# Reviewing a minibinder against a cyanobacterial GUN4-like protein

The target is a GUN4-like domain-containing protein from Cyanobacteriota, and the sequence used may represent just one domain. The site considered here is a surface formed from several helices and neighboring loops, with a mixture of charged, polar and nonpolar side chains.

Target sequence: MLNITKPLNKLLWTLVLSGVSTLSVLAQETPENQSSLLSPETGIDYTPLQEQLQQKRWLEANEKTTTLMLRSVNREQQGWIPQEEVKNIACWDLRTIDDLWKQYSGGRFGFTVQFPIFVETGNRPGRLVDTEAYDNFGTRIGWRKDGQWIQFKYSLDYSLDAPVGHLPNPRPEYQITGGRLNYTALTQRMVECGLVAYSDPRRPLNYQP

Starting binder, 77 residues: MTEEQFQKAVKAIAKKLEERGLLEDVIANPDSLDSKSHIHIAIAEIAFEIPDLSGLKDSKTQDEAFSRFTAVAKEQQ

A model of the two together, with the target as the first chain:
Amino acid sequence: MLNITKPLNKLLWTLVLSGVSTLSVLAQETPENQSSLLSPETGIDYTPLQEQLQQKRWLEANEKTTTLMLRSVNREQQGWIPQEEVKNIACWDLRTIDDLWKQYSGGRFGFTVQFPIFVETGNRPGRLVDTEAYDNFGTRIGWRKDGQWIQFKYSLDYSLDAPVGHLPNPRPEYQITGGRLNYTALTQRMVECGLVAYSDPRRPLNYQP
Amino acid sequence: MTEEQFQKAVKAIAKKLEERGLLEDVIANPDSLDSKSHIHIAIAEIAFEIPDLSGLKDSKTQDEAFSRFTAVAKEQQ
């Protein structure tokens, strides 16, 4: 509906000079809306994750993070990432996931929010320590309650009332003591990708290679 | 792991799932993402809980145990 009557005189001249401006309403359908969140490493489009997080759809965003991490290493059919393949997660993709979770949660959620808690509880990136340290990490971020790991991803607290660092939990094995194999590898990948600055001047006394 | 250890692993996975009330659901739809997650959780747990099955800490061994359990589950549909 074109109303170019007298109230729009000055704007009409601007619109006429910009000839394509009325068609710019359609520009929101162009690929440009996706280019800033398209991974140059994997070709994965993180725009759907951004939209879910912006809308505070925490469960959907956590499930999307699951799917995109599996896709990034071609493991969607299998449903988990082998420990030795965690190093293959592209740094751009890992950083983008983390940045989006932090941005839309007011800094309450994200891998780099979890990382200082992981270290404080006695865990080390890239190195297995005793199981108590990982259990304590799980307790601090709410993956472990009343001395037990939560059993399903549907038992996660999908709200901003959840403990700091509670989300994302995109891998069900992260919620169990044995899953520290993969989460510890993820923290090493975070260090390799520069998501966190980490230097440990002390080696764990009980380290067992 | 030996063939006997893999058979033990399949039984241990089933036992874990049964203890959680999940075994029937996993057998009914083993290819769903939820079922795959439950199977993988069980594998990761028994790798640390059962000394004879500590080979399951290796990811290729996990892949094999997962594949064997899934095949058995489909035979019981």

All structures and binding outcomes here are computational predictions, and none has been measured. Each variant is built on the template, meaning the best design so far, and compared with it. The first template is the starting binder, for which no reliable bound position is predicted.

## 1. H38W

Following H38W, the binder is predicted to bind about as tightly as the template. Position 38, in the binder's third helix, exchanges a small polar ring for a larger, more hydrophobic one. Neither version settles convincingly on the target, so there are no dependable contacts to compare. His38 stays.

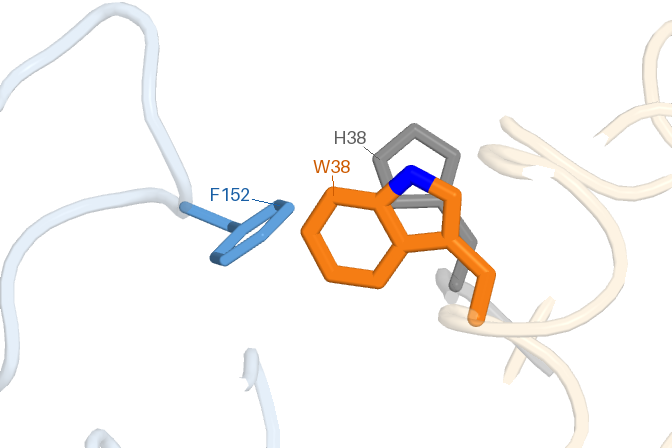
H38W is shown near target Phe152, with the old side chain in gray, the new one in orange and target residues in blue. Dashes in these pictures mark polar contacts in a single prediction; the text goes by what most predictions agree on, which may be fewer bonds.

## 2. H38M and S59Y

With H38M and S59Y in place, the target is predicted to be engaged less well than by the template. The substitutions put a flexible nonpolar chain in the binder's third helix and a bulky aromatic in its fourth. The docking remains uncertain, so contacts cannot explain the decline, and neither change is kept.

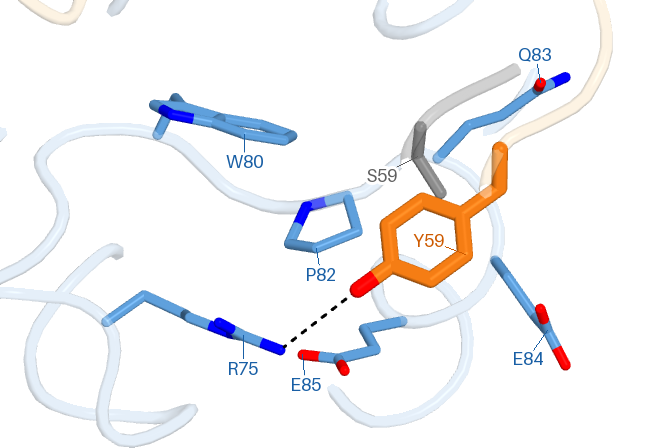
S59Y is shown with target Arg75, Trp80, Pro82, Gln83, Glu84 and Glu85.

## 3. R20K, H40N and S59W

What R20K, H40N and S59W produce is weaker predicted binding. The binder keeps a positive charge in its first helix, trades a ring for an amide in its third, and gains a large indole in its fourth. Again there is no trustworthy placement to interpret, and the template is unchanged.

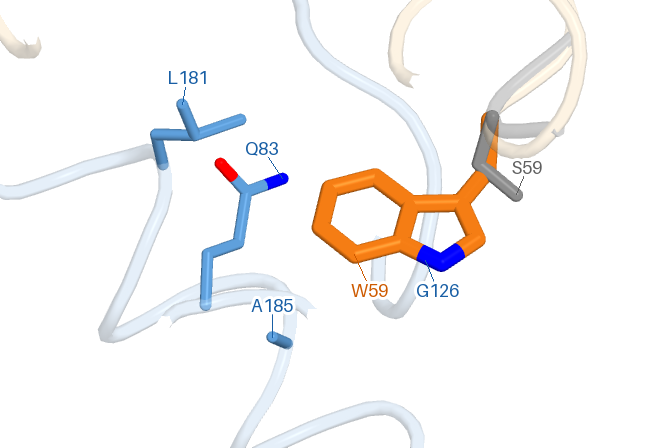
S59W is shown with target Gln83, Gly126, Leu181 and Ala185, with the old binder superimposed on the new pose.

## 4. A44L

Following A44L, the binder is expected to bind more tightly. It now takes up a defined position, with Leu44 in its third helix resting against target Glu173. Although glutamate ends in a charge, its stem offers nonpolar surface, and leucine plausibly reaches it where alanine's methyl group falls short. This single substitution is carried into the new template.

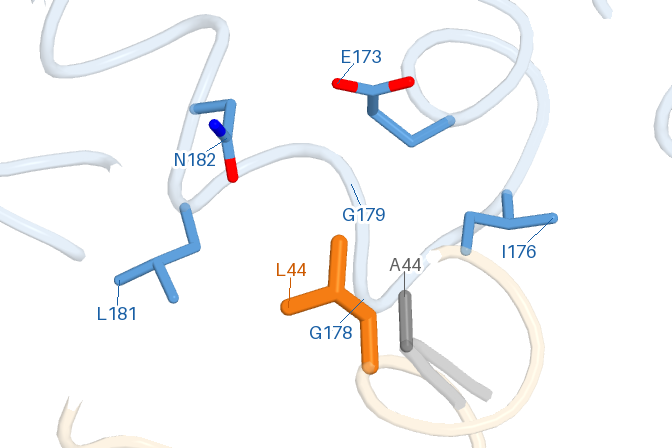
A44L is shown with target Glu173, Ile176, Gly178, Gly179, Leu181 and Asn182.

## 5. L22F and I41S

With L22F and I41S in place, the modelled binder engages the target better than the template does. In the binder's second helix, Leu22 makes no consistent contact, whereas Phe22 lies against target Gln151. In the third helix, Ile41 touches target Pro172, Glu173 and Ile176, and the smaller Ser41 gives up Ile176.

Hydrogen bonds also appear nearby: binder Ser37 reaches target Arg171 and the Gly79 backbone, and binder His40 reaches target Trp80. Less bulk at position 41 may let the helix seat more closely, though the new phenylalanine could equally contribute. Both substitutions join the template.

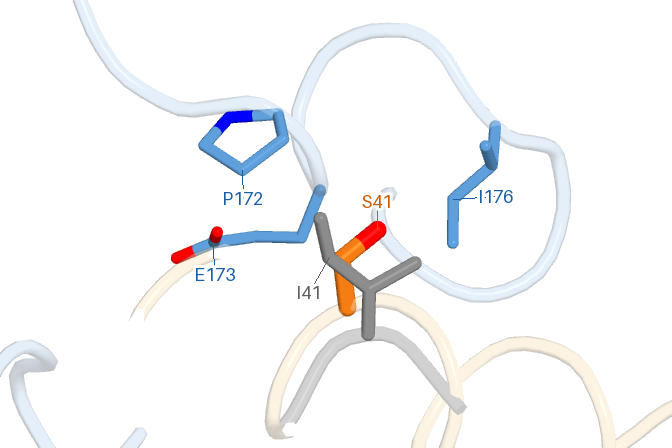
I41S is shown with target Pro172, Glu173 and Ile176.

## 6. K36Y and F48E

What K36Y and F48E produce is much weaker predicted binding. Both sit in the binder's third helix. In the template, Lys36 donates a hydrogen bond to the backbone of target Gln77 and leans on Gln78, while Phe48 covers target Leu128, Gly178, Arg180 and Leu181.

The variant no longer docks reliably. Tyrosine lacks lysine's flexible, charged reach, and glutamate puts a charge against a largely nonpolar patch. Either could be responsible, and both are discarded.

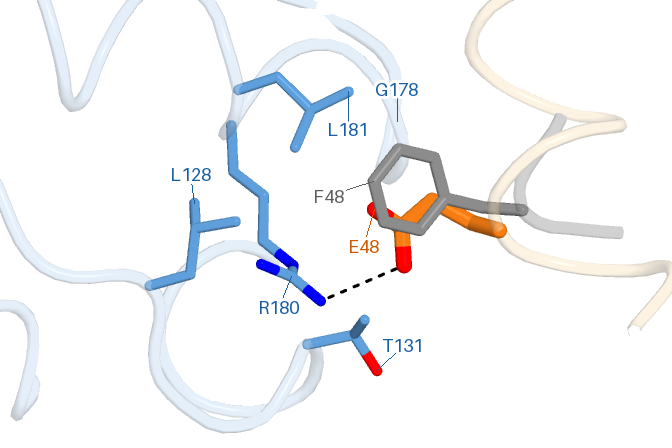
F48E is shown with target Leu128, Thr131, Gly178, Arg180 and Leu181.

## 7. S37F and Q62H

Following S37F and Q62H, the binder is predicted to bind less tightly. Phe37 keeps the contact with target Pro172 and adds Phe152, but cannot make serine's hydrogen bonds to Gly79 and Arg171. In the binder's fourth helix, His62 settles against target Trp80, where Gln62 only grazes Gln83 and Leu181.

Binder His40 gains contact with target Glu173 but loses its hydrogen bond to Trp80, and binder Leu33 and Ser41 part from Leu70 and Pro172, respectively. In this arrangement, the new packing apparently does not repay those losses. The template stands.

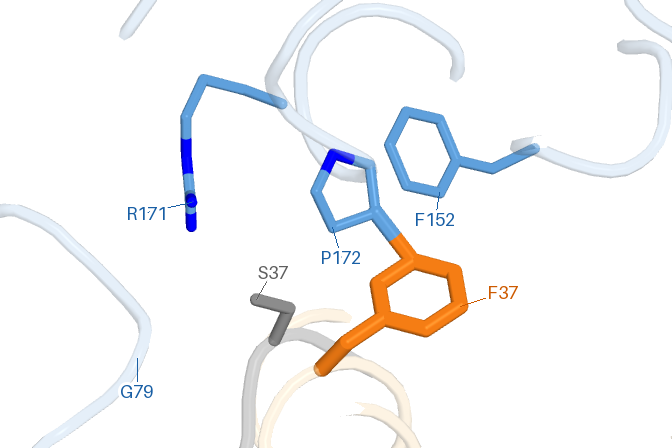
S37F is shown with target Gly79, Phe152, Arg171 and Pro172.

## 8. V10I, R20K and S37F

With V10I, R20K and S37F in place, predicted engagement is worse than the template's. Position 10, in the binder's first helix, has no persistent target contact as either residue. Arg20 makes a backbone hydrogen bond with target Gln151 that disappears with Lys20.

Phe37 spreads over target Thr66, Phe152, Arg171 and Pro172, again at the expense of serine's hydrogen bonds. Binder Leu33, Ser41 and Phe48 also lose some packing. The extra aromatic contact seems insufficient here, although no one substitution can be blamed. None is retained.

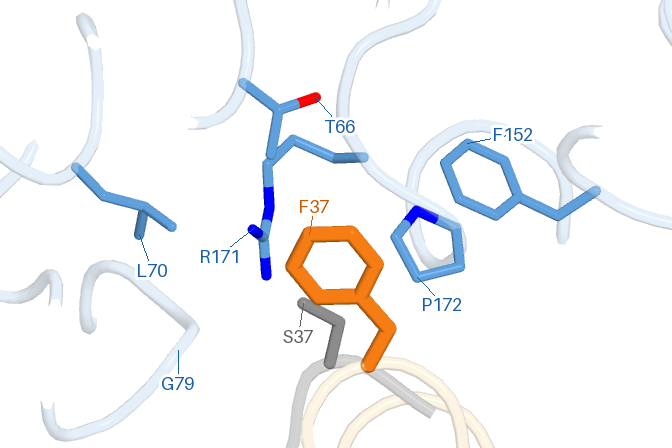
S37F is shown with target Thr66, Leu70, Gly79, Phe152, Arg171 and Pro172.

## 9. F22K and H40V

What F22K and H40V produce is weaker binding in the prediction. Lys22 only brushes target Gln151 and Tyr154, in place of phenylalanine's firmer contact with Gln151. Val40 still touches target Trp80, but its side chain cannot hydrogen bond as histidine does.

Binder Ser37 also loses its bond to the target's Gly79 backbone, and Ser41 and Phe48 shed packing. The pair probably loosens the interface in several places, and the template is kept.

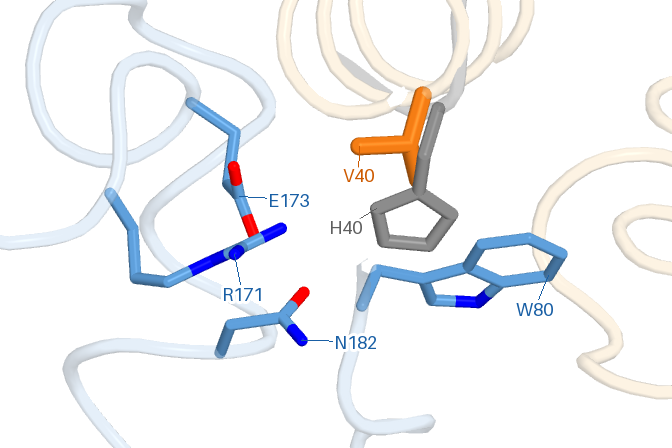
H40V is shown with target Trp80, Arg171, Glu173 and Asn182.

## 10. H40N

Following H40N alone, the binder is expected to bind far less tightly. Asn40 remains against target Trp80, but histidine's hydrogen bond to it is gone and nothing replaces it. A likely reading is that, in this pose, the shorter amide has no polar partner within reach, though that only partly accounts for so large a drop. His40 stays in the template.

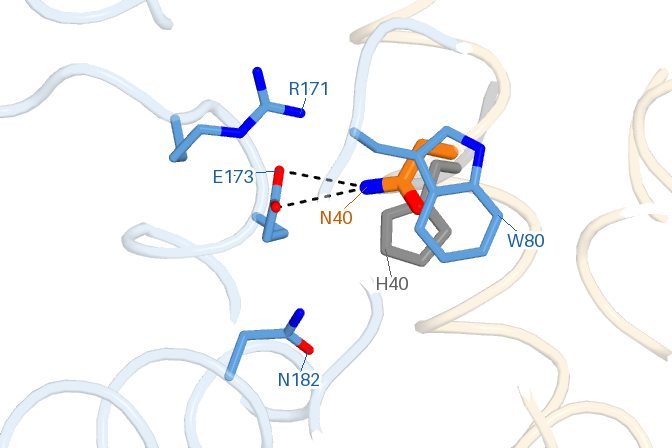
H40N is shown with target Trp80, Arg171, Glu173 and Asn182.

## 11. H40N, T61N and Q62H

With H40N, T61N and Q62H in place, the target is predicted to be engaged better than by the template. The binder shifts, and Asn40 now hydrogen bonds to the backbone of target Gln78 and Gly79 while still touching Trp80. His62 also rests on Trp80, replacing glutamine's glancing contacts. Position 61, in the fourth helix, has no lasting target contact before or after.

Binder Lys36 gains a bond to the target's Glu76 backbone, and Ser59 meets Trp80. Binder Leu33 moves from Leu70 and Gly79 to Thr66, while Ser37 releases Gly79.

Since H40N alone fares so poorly, the changes in the fourth helix evidently matter, perhaps by favoring a position where the amide finds partners. Their separate roles are unresolved, and all three substitutions are carried forward.

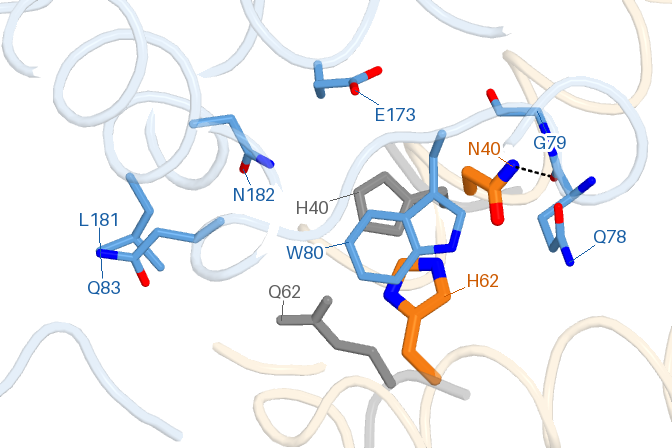
H40N and Q62H are shown with target Gln78, Gly79, Trp80, Gln83, Glu173, Leu181 and Asn182.

## 12. K36R and D63L

What K36R and D63L produce is far weaker predicted binding. Arg36 preserves lysine's hydrogen bonds to the backbone of target Glu76 and Gln77 and adds Gln78, with its packing moving from Gln77 and Gly79 to Gln78. In the binder's fourth helix, Asp63 forms a salt bridge with target Arg75 and a hydrogen bond with Trp80. Leu63 can make neither, and merely skims Gln78 and Trp80.

Binder Asn40 also abandons the loop backbone for target Glu173. Losing the carboxylate is a plausible cause, but arginine may disturb the loop contacts too. Both changes are dropped.

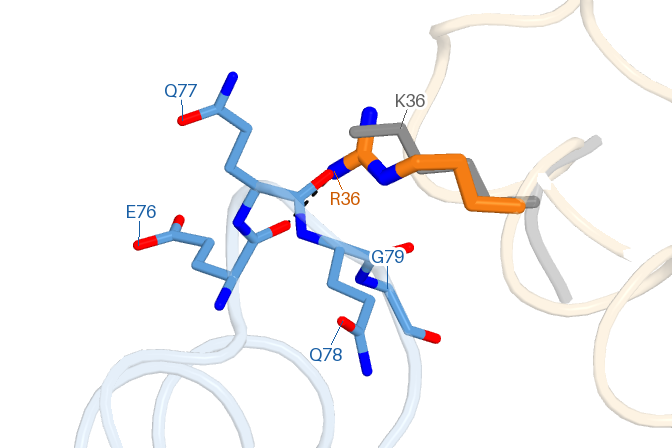
K36R is shown with target Glu76, Gln77, Gln78 and Gly79.

## 13. S37P and F48D

Following S37P and F48D, the modelled binder binds much less tightly. Pro37 touches target Pro172 just as serine does. Asp48 forms a salt bridge with target Arg180, replacing phenylalanine's packing on Gly178 and Leu181, and binder Leu33 loses Thr66.

An exposed salt bridge may be poor compensation for nonpolar contact, and proline, which lacks a backbone NH, may strain the third helix. The template remains as it is.

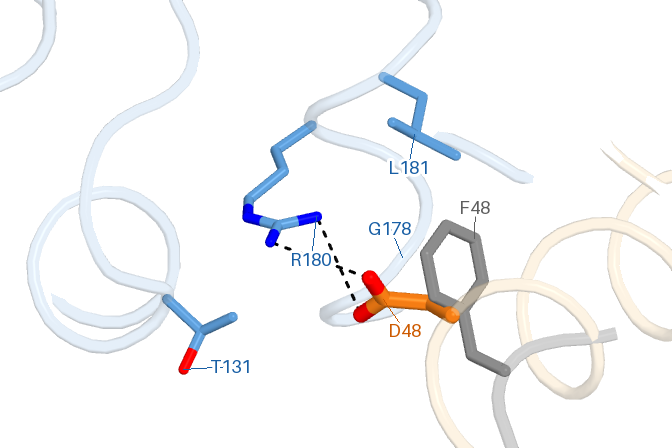
F48D is shown with target Thr131, Gly178, Arg180 and Leu181.

## 14. E24A and S37F

With E24A and S37F in place, predicted engagement is better than the template's. Position 24, in the binder's second helix, makes no regular target contact with either side chain. Phe37 extends serine's contact with target Pro172 to Phe152 and Arg171. Binder Leu44 also gains packing on target Trp80, and binder Phe66 on Gln78.

Unlike in variants 7 and 8, the serine being replaced has no hydrogen bonds to the target, so the ring plausibly adds packing at little cost. An indirect contribution from E24A cannot be excluded. Both enter the template.

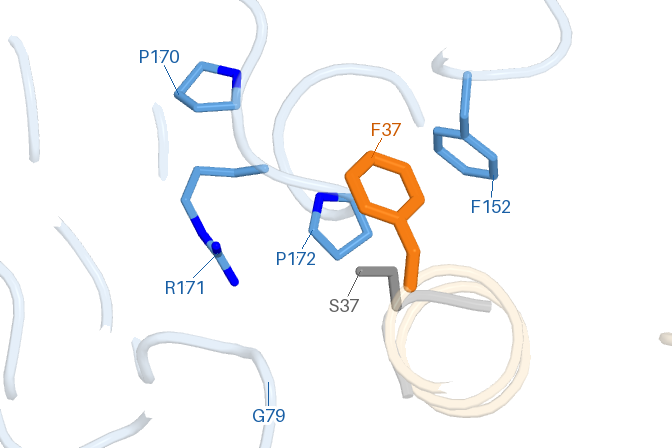
S37F is shown with target Gly79, Phe152, Pro170, Arg171 and Pro172.

## 15. F48L

What F48L produces is essentially unaltered predicted binding. Leu48 makes only marginal contact with target Gly178, where phenylalanine packs against it, and binder Phe22 slips off target Tyr154. This suggests that an aromatic ring is not essential at position 48 in this pose. With no clear gain, Phe48 stays.

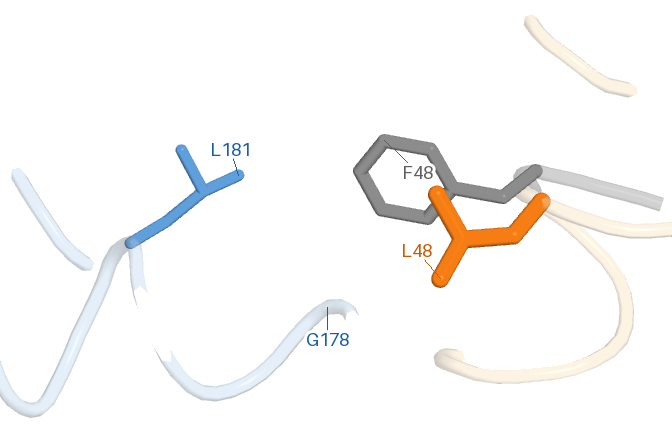
F48L is shown with target Gly178 and Leu181.

## The resulting design

The best design overall is variant 14, which carries L22F, E24A, S37F, H40N, I41S, A44L, T61N and Q62H. It is predicted to bind far better than the starting binder, with a confidently modelled interface.

Final sequence: MTEEQFQKAVKAIAKKLEERGFLADVIANPDSLDSKFHINSAILEIAFEIPDLSGLKDSKNHDEAFSRFTAVAKEQQ

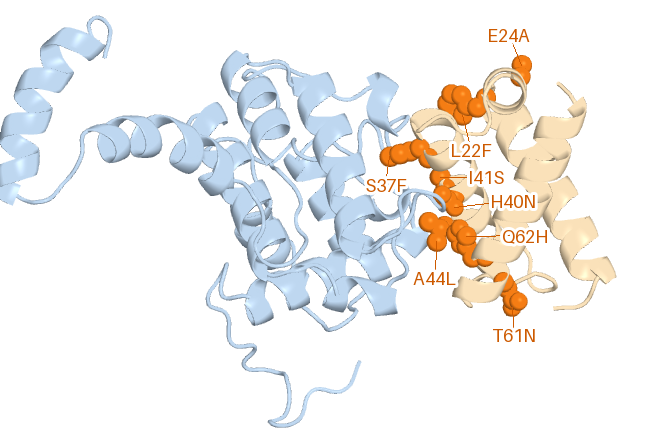
The whole final complex is shown with the target in pale blue, the binder in pale orange and side chains that differ from the start as orange spheres.

## What this target wants from a binder

The predictions favor a binder whose third and fourth helices gather around the target loop from Arg75 to Trp80. Binder Asn40, Leu44, Ser59 and His62 all pack against Trp80, while Asp63 hydrogen bonds to it and pairs with Arg75. The loop backbone suits hydrogen-bond donors, supplied by binder Lys36 and Asn40, although asparagine is favored only alongside T61N and Q62H.

Nonpolar side chains are favored on the adjoining surface. Binder Leu44 reaches target Glu173 and Ile176, Phe37 covers Phe152, Arg171 and Pro172, and Phe22 lies on Gln151 and Tyr154. Position 48 accepts phenylalanine or leucine near Gly178, and a small residue at 41 is compatible with this arrangement. Binder Asp34 and His38 add polar links to target Lys153 and Tyr154, but no variant tests them in this pose.

The predictions argue against acidic residues at 48, proline at 37, and replacing Lys36 or Asp63, with the caveat that each was tested only in combination. They also discourage giving up a hydrogen bond at 37 or 40 without compensation, so a substitution at either position is best judged again whenever the pose shifts.